Biochemist: The target is a putative quinol monooxygenase from Nocardia yamanashiensis, and the binder is an 86-residue minibinder.

Target sequence: MRATFKQTIGAAAGREIHPRRLDFGEPCAAVAAEHRGGICWEERWFMPIQHIVTIQVAPGRAGDFAAAFEALKAVVEREDGCEQYDLLQNMVSPDTLVILERWAGQDLLDKHMRAEGAEHQSLIDALIALWAPGTTPSVLRFDS

Starting design: SYLIFLIDLMNLIEKYPKEDREKLEKSLKTFKELRKSGKITSEESFKYYAKVYLALYDYIYLGKPFDPEKYDVSNGKFSFEEFLKQ

Co-folded model of the target and the binder:
Amino acid sequence: MRATFKQTIGAAAGREIHPRRLDFGEPCAAVAAEHRGGICWEERWFMPIQHIVTIQVAPGRAGDFAAAFEALKAVVEREDGCEQYDLLQNMVSPDTLVILERWAGQDLLDKHMRAEGAEHQSLIDALIALWAPGTTPSVLRFDS
Amino acid sequence: SYLIFLIDLMNLIEKYPKEDREKLEKSLKTFKELRKSGKITSEESFKYYAKVYLALYDYIYLGKPFDPEKYDVSNGKFSFEEFLKQ
């Protein structure tokens, strides 16, 4: 499970999930050793978080996806901590789209997830309806 | 982002054994149909998918039991209200 959403997913499921298990079921001595200076958890609250989401849209539907994305962007850009929320298109593969997002810290990203899950699901559903059948988007996360 | 959570769930489903995946996909389909009825709030939908996610995670990575038919909302004994309390 990605550390970004662990507590929010637990709360939605009615389960308590402790953040000390970053890689559920796998002890990580290297993570513990690198953070023995005592600031790892505070650093996560103040470090910018980037996601790169790559999506295949149904053939010829990139324009429709862009329109649906603009509706979501209009809400998301006003959220505290949103530093970037952009849609990019692959020029040589125009049905391949990329969402770039950057959040000021983990707490604000968690708040954003709760808002989308509770209040904006119809906007998310509109994007999902336009994915190419049989494909699953990819996600890369960077803590910078 | 809730979108990224849904993508993570889809990737987790891809790790579920292919020979048993038909039952899981059937159950998830029953919830999709319930959502189309308009009777499910976005919050309730998030709670359903979060429970699926954690159960799949526990199965795949922690070796806990998993029953895909537990998530079939069309079952005559299924109560969504009771399901969310678990």

How do they fit together?

Structural biologist: The binder's first helix lays Y2, L3, I4, F5 and I7 against a largely hydrophobic surface that includes the target's V53, M113, I124, W131 and V139. Its second helix forms a salt bridge from R35 to target D125, and its third runs along target A12, A13 and R15. All structures here are computed, and each change in binding reflects how a prediction model rates the interface, not a measurement.

Biochemist: What does E14L/Y57A/L62V do to the binder?

Structural biologist: It is predicted to weaken binding. Binder Y57 rests against target F24, while E14 and L62 only graze the target. Losing that ring may matter, but the mutations come together, and the mutant has no reliable pose to inspect.

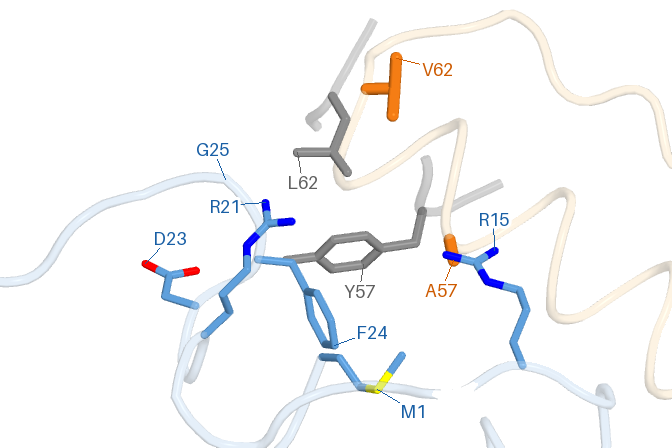
Y57A and L62V overlaid on the earlier pose near target R15, F24 and G25, with old side chains gray, new ones orange and target residues blue. The close-ups each come from a single predicted structure, whose polar contacts are dashed; the text follows the consensus of the predictions, so the two can differ.

Biochemist: And F5Y, in the first helix?

Structural biologist: The calculation disfavors it. Binder F5 sits against target I9 and M113. The mutant cannot be placed confidently, but I infer that these greasy neighbors offer an added hydroxyl neither room nor a partner.

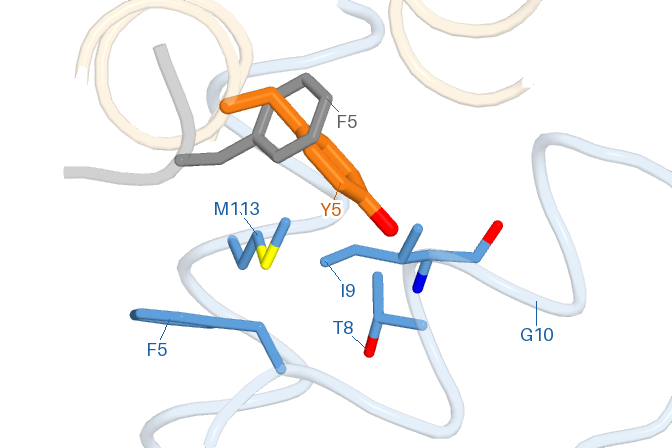
Binder F5Y overlaid on the earlier pose near target T8, I9 and M113.

Biochemist: How about Y2M/E43I?

Structural biologist: That is a predicted loss, with the docking uncertain. Binder Y2 lies across target E116, G117, Q121 and I124 and hydrogen-bonds to Q121, whereas E43 hardly reaches the target. Methionine may cover that patch less well than a flat ring, though E43I could also contribute.

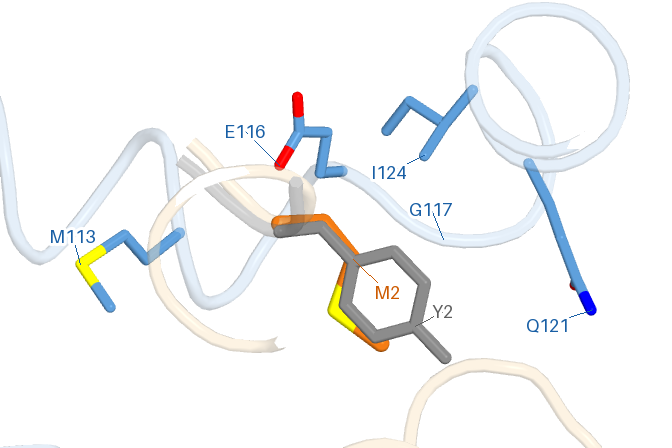
Y2M near target E116, G117, Q121 and I124.

Biochemist: What happens with D58N, in the third helix?

Structural biologist: It is expected to reduce affinity. Binder D58 forms a salt bridge with target R15. Asparagine keeps the size but drops the charge, a plausible cause, although no dependable pose confirms it.

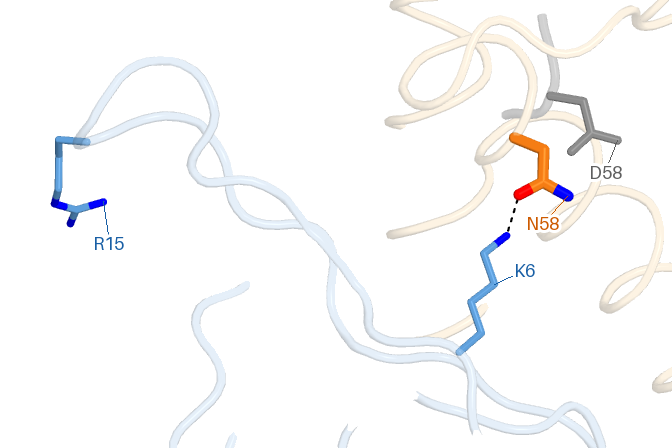
D58N near target K6 and R15.

Biochemist: And S1K/A50Q?

Structural biologist: This mutant is expected to be a weaker binder. Binder S1 hydrogen-bonds to target E116, and A50 nestles against target A12 and A13. Longer side chains could disrupt either spot, and the unresolved placement leaves open which.

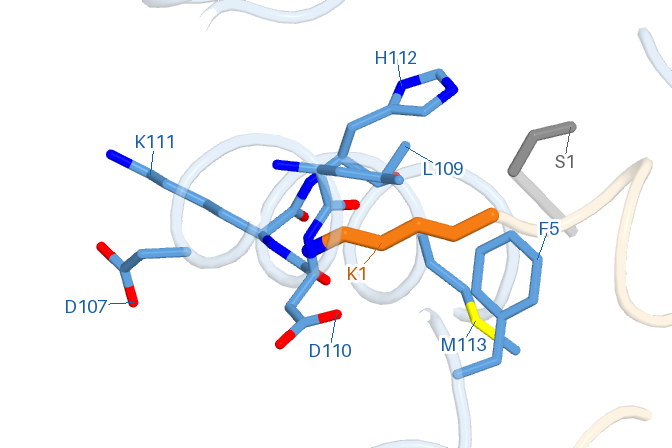
S1K overlaid on the earlier pose near target L109, H112 and M113.

Biochemist: What about S1R/F46A/K51R?

Structural biologist: It is disfavored by the calculation and finds no convincing pose. Binder F46 spans target T8, A12, M113 and G117, so alanine probably leaves a gap. But the hydrogen bonds from binder S1 to target E116 and from binder K51 to the target's A13 backbone are also at stake.

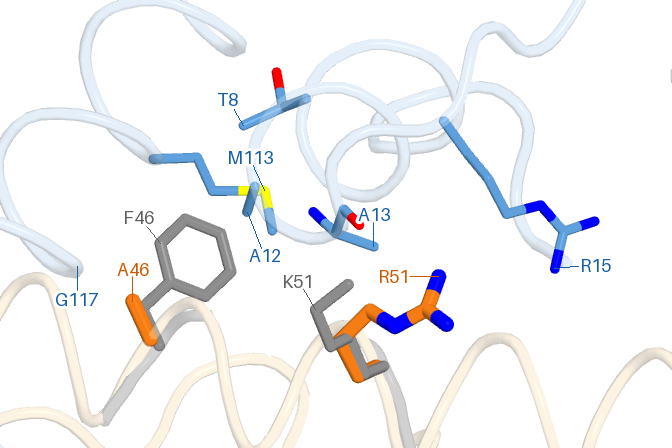
F46A and K51R overlaid on the earlier pose near target A12, A13, M113 and G117.

Biochemist: What does S42D do, in the third helix?

Structural biologist: It gives a predicted gain and becomes the incumbent. Binder S42 packs only against target A118. Aspartate keeps that contact and also reaches target Q121, making a backbone hydrogen bond with it. The closer fit to this helical stretch probably explains the gain.

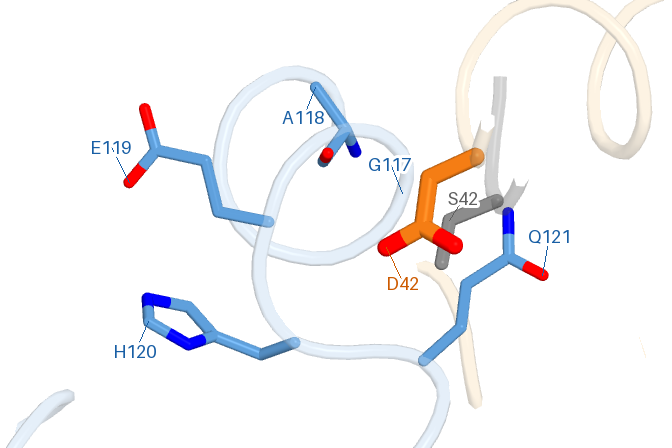
S42D near target A118, E119, H120 and Q121.

Biochemist: And Y2F/D8E/N11Q on top of that?

Structural biologist: It is predicted to strengthen binding, so all three mutations carry forward. Binder F2 keeps the backbone hydrogen bond to target E116 and restores packing on I124, which Y2 lacks in the S42D design. Binder Q11 hydrogen-bonds to the backbone of target P137, which N11 only brushes, while E8 gives up D8's salt bridge with target R2. Binder D42 also adds a hydrogen bond to the target's H120 backbone. No single mutation can take the credit.

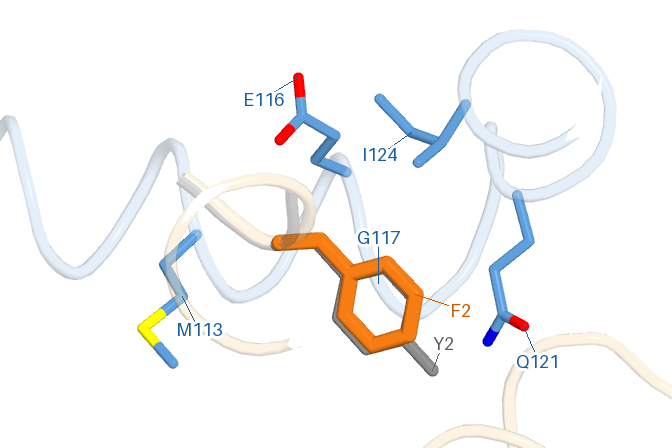
Y2F near target E116, G117, Q121 and I124.

Biochemist: How does F2K/L54I fare?

Structural biologist: It is a large predicted loss, without a trustworthy pose. Lysine puts a flexible, charged chain where binder F2 covers target G117 and I124. Isoleucine is less suited to a helix than leucine and may disturb binder L54's packing around target I9 and I17. Either could hurt.

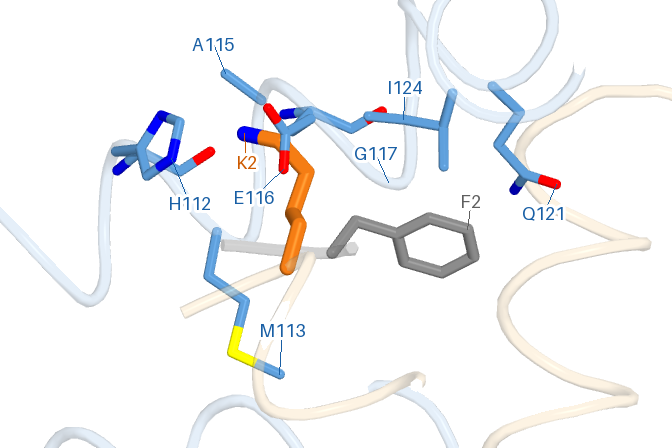
F2K overlaid on the earlier pose near target E116, G117, Q121 and I124.

Biochemist: And R35K/A55N/Y57I?

Structural biologist: Affinity is expected to fall sharply, and the binder docks differently. Binder R35 links to target Q121 and D125, while K35 holds neither. Positions 55 and 57 have no persistent contact before or after. Arginine's broad, hydrogen-bonding head may be needed, though the other mutations could unsettle the third helix.

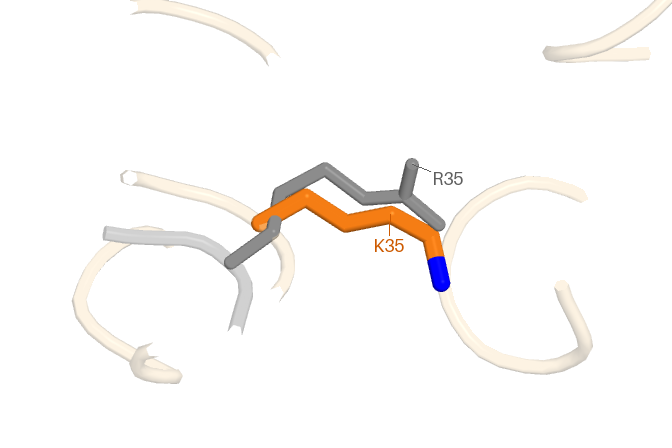
R35K with the old binder overlaid on the new pose and no target residue close enough to draw.

Biochemist: What of S1D/E14V/D42S?

Structural biologist: That is expected to be a much weaker binder, and its position is uncertain. It removes binder E14's hydrogen bond to target T136 and undoes D42, which now hydrogen-bonds to the target backbone at H120 and Q121. Binder S1 makes only glancing contact, but aspartate there could be repelled by target E101 and E116. The reversal fits the earlier S42D result without necessarily explaining the whole drop.

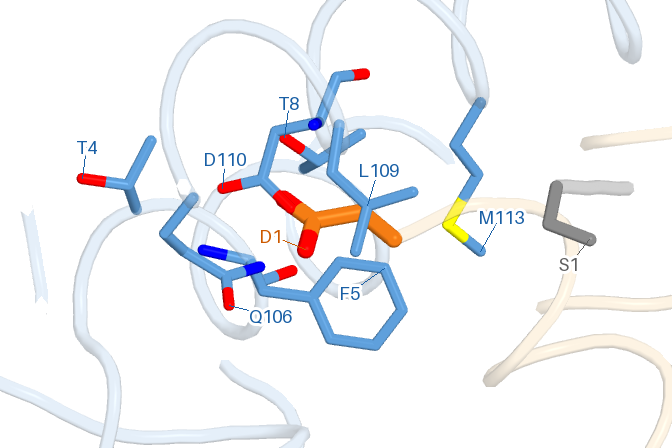
S1D overlaid on the earlier pose near target L109, D110 and M113.

Biochemist: And D42N/F46Y?

Structural biologist: The calculation disfavors it, and the pose shifts. Binder N42 keeps target A118 and its own backbone bond to Q121, but loses D42's bonds to the target backbone. A carboxylate is probably the better acceptor for those amides. Binder Y46 meanwhile trades target A12 for F24, so the cause may be shared.

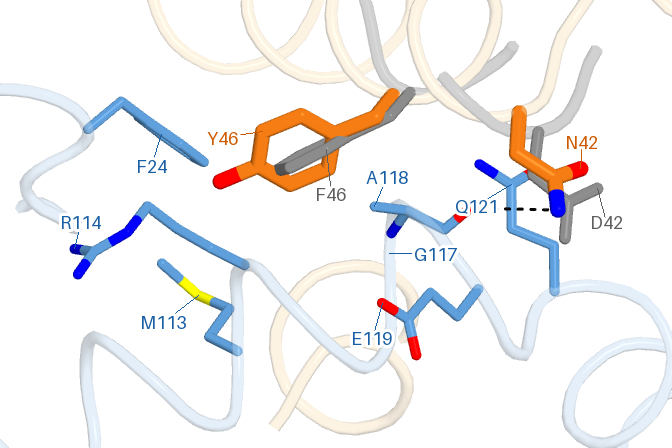
D42N and F46Y near target F24, G117, A118 and Q121.

Biochemist: What about F31V/L62E, in the second and third helices?

Structural biologist: It is expected to enhance affinity and becomes the incumbent. Neither position holds a lasting target contact, before or after. Elsewhere, binder R35 gains packing on target Q121 and binder F46 on R114, while contacts with target A12 and A13 fade. These changes do not clearly explain the gain.

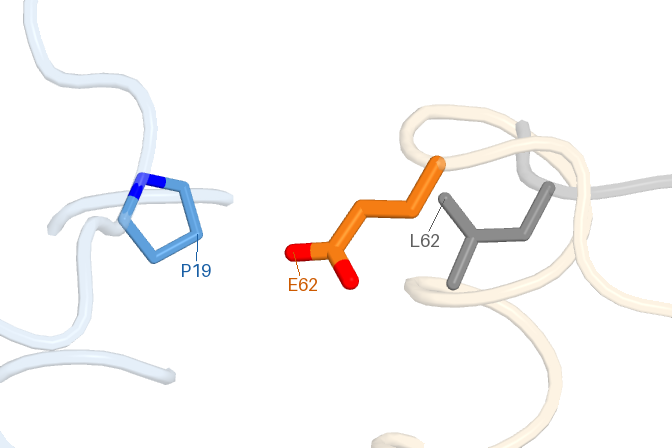
L62E near target P19.

Biochemist: And K47L/L54D?

Structural biologist: The calculation favors it, so both mutations stay. Binder position 47 has no stable contact either way. Binder L54 by now only skims target T8, and D54 lies loosely by target R21, L22 and F24. The pose shifts: binder F5 gains target L22 and binder E8 gains I17 and H18, while binder I7 leaves W131 and V139, and binder E14 loses its bond to T136. An acid near R21 may encourage this seating, but neither mutation is isolated.

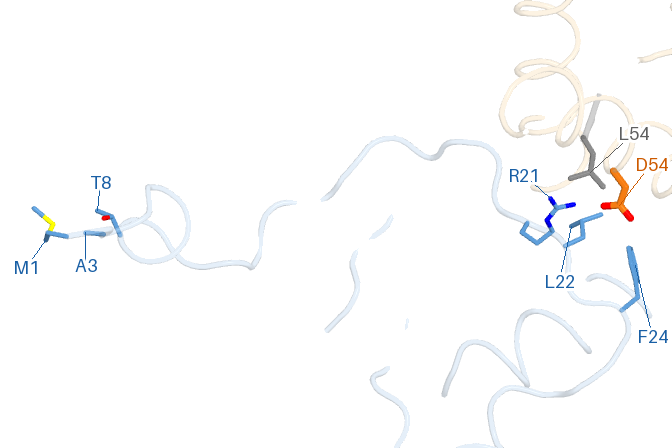
L54D near target T8, R21, L22 and F24.

Biochemist: How does F2Y/I4D/Y49I come out?

Structural biologist: It is predicted to weaken binding greatly, with no settled pose. Binder I4 packs against target H51, V53 and V139, where burying a charge should be costly. That is my main suspect, since tyrosine is accommodated at position 2 in the starting design and binder Y49 scarcely meets target Q121.

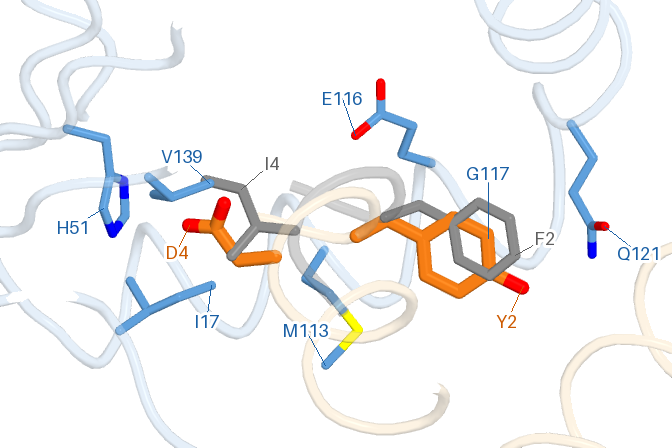
F2Y and I4D overlaid on the earlier pose near target H51, E116, Q121 and V139.

Biochemist: And L3G/Y53I?

Structural biologist: A large predicted loss, and the model cannot place it reliably. Binder L3 fills the space by target I124, I128 and W131, and glycine would empty it and loosen the helix. Binder Y53 lies on target P19, R20 and L22 and hydrogen-bonds to the R20 backbone, which isoleucine's side chain cannot do. Both plausibly contribute.

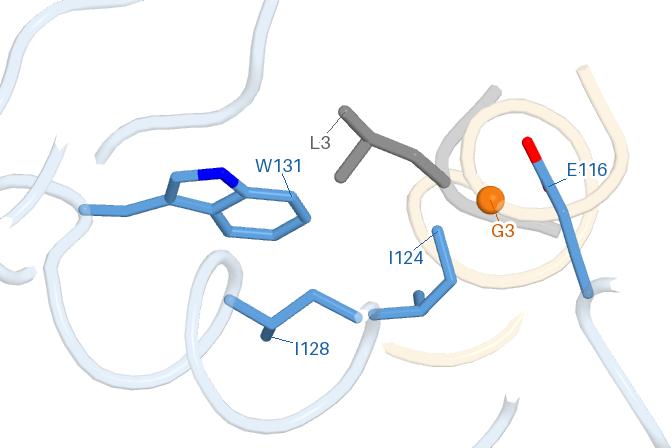
L3G near target I124, I128 and W131.

Biochemist: Which design is best overall?

Structural biologist: The incumbent, carrying Y2F/D8E/N11Q/F31V/S42D/K47L/L54D/L62E. It is expected to be a much stronger binder than the start, and its interface is predicted with confidence.

Final design: SFLIFLIELMQLIEKYPKEDREKLEKSLKTVKELRKSGKITDEESFLYYAKVYDALYDYIYEGKPFDPEKYDVSNGKFSFEEFLKQ

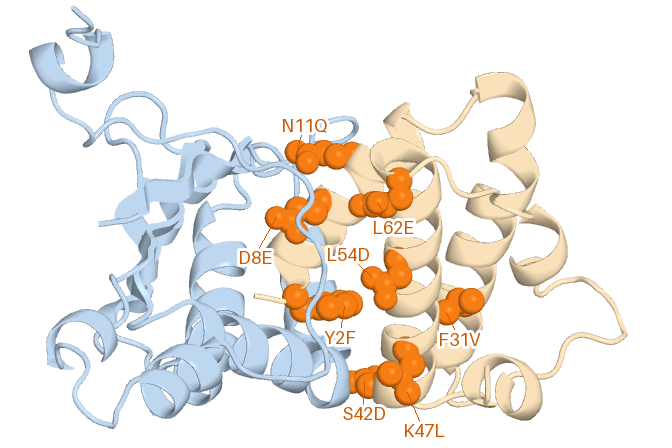
The final complex, with the target pale blue, the binder pale orange and side chains that differ from the start as orange spheres.

Biochemist: So what does this target want from a binder?

Structural biologist: The predictions favor a hydrophobic first helix: binder F2 over target G117 and I124, L3 against I128 and W131, I4 against V53 and V139, and F5 against L22 and M113. Binder F46 adds a ring between target F24 and M113.

Around that core, they favor aspartate at binder position 42 for the target's H120 and Q121 backbone, and arginine at 35 for target Q121 and D125. The target loop from I17 to L22 meets binder I7, E8 and Q11 and the rings of Y53 and Y57, while binder D58 and E62 form salt bridges with target R21.

They argue against a hydroxyl on binder F5 and against neutralizing D58, each tested alone, though in the starting pose. Combined mutants also suggest avoiding charges at binder positions 2 and 4, shrinking L3 or F46, and replacing R35, D42 or Y53.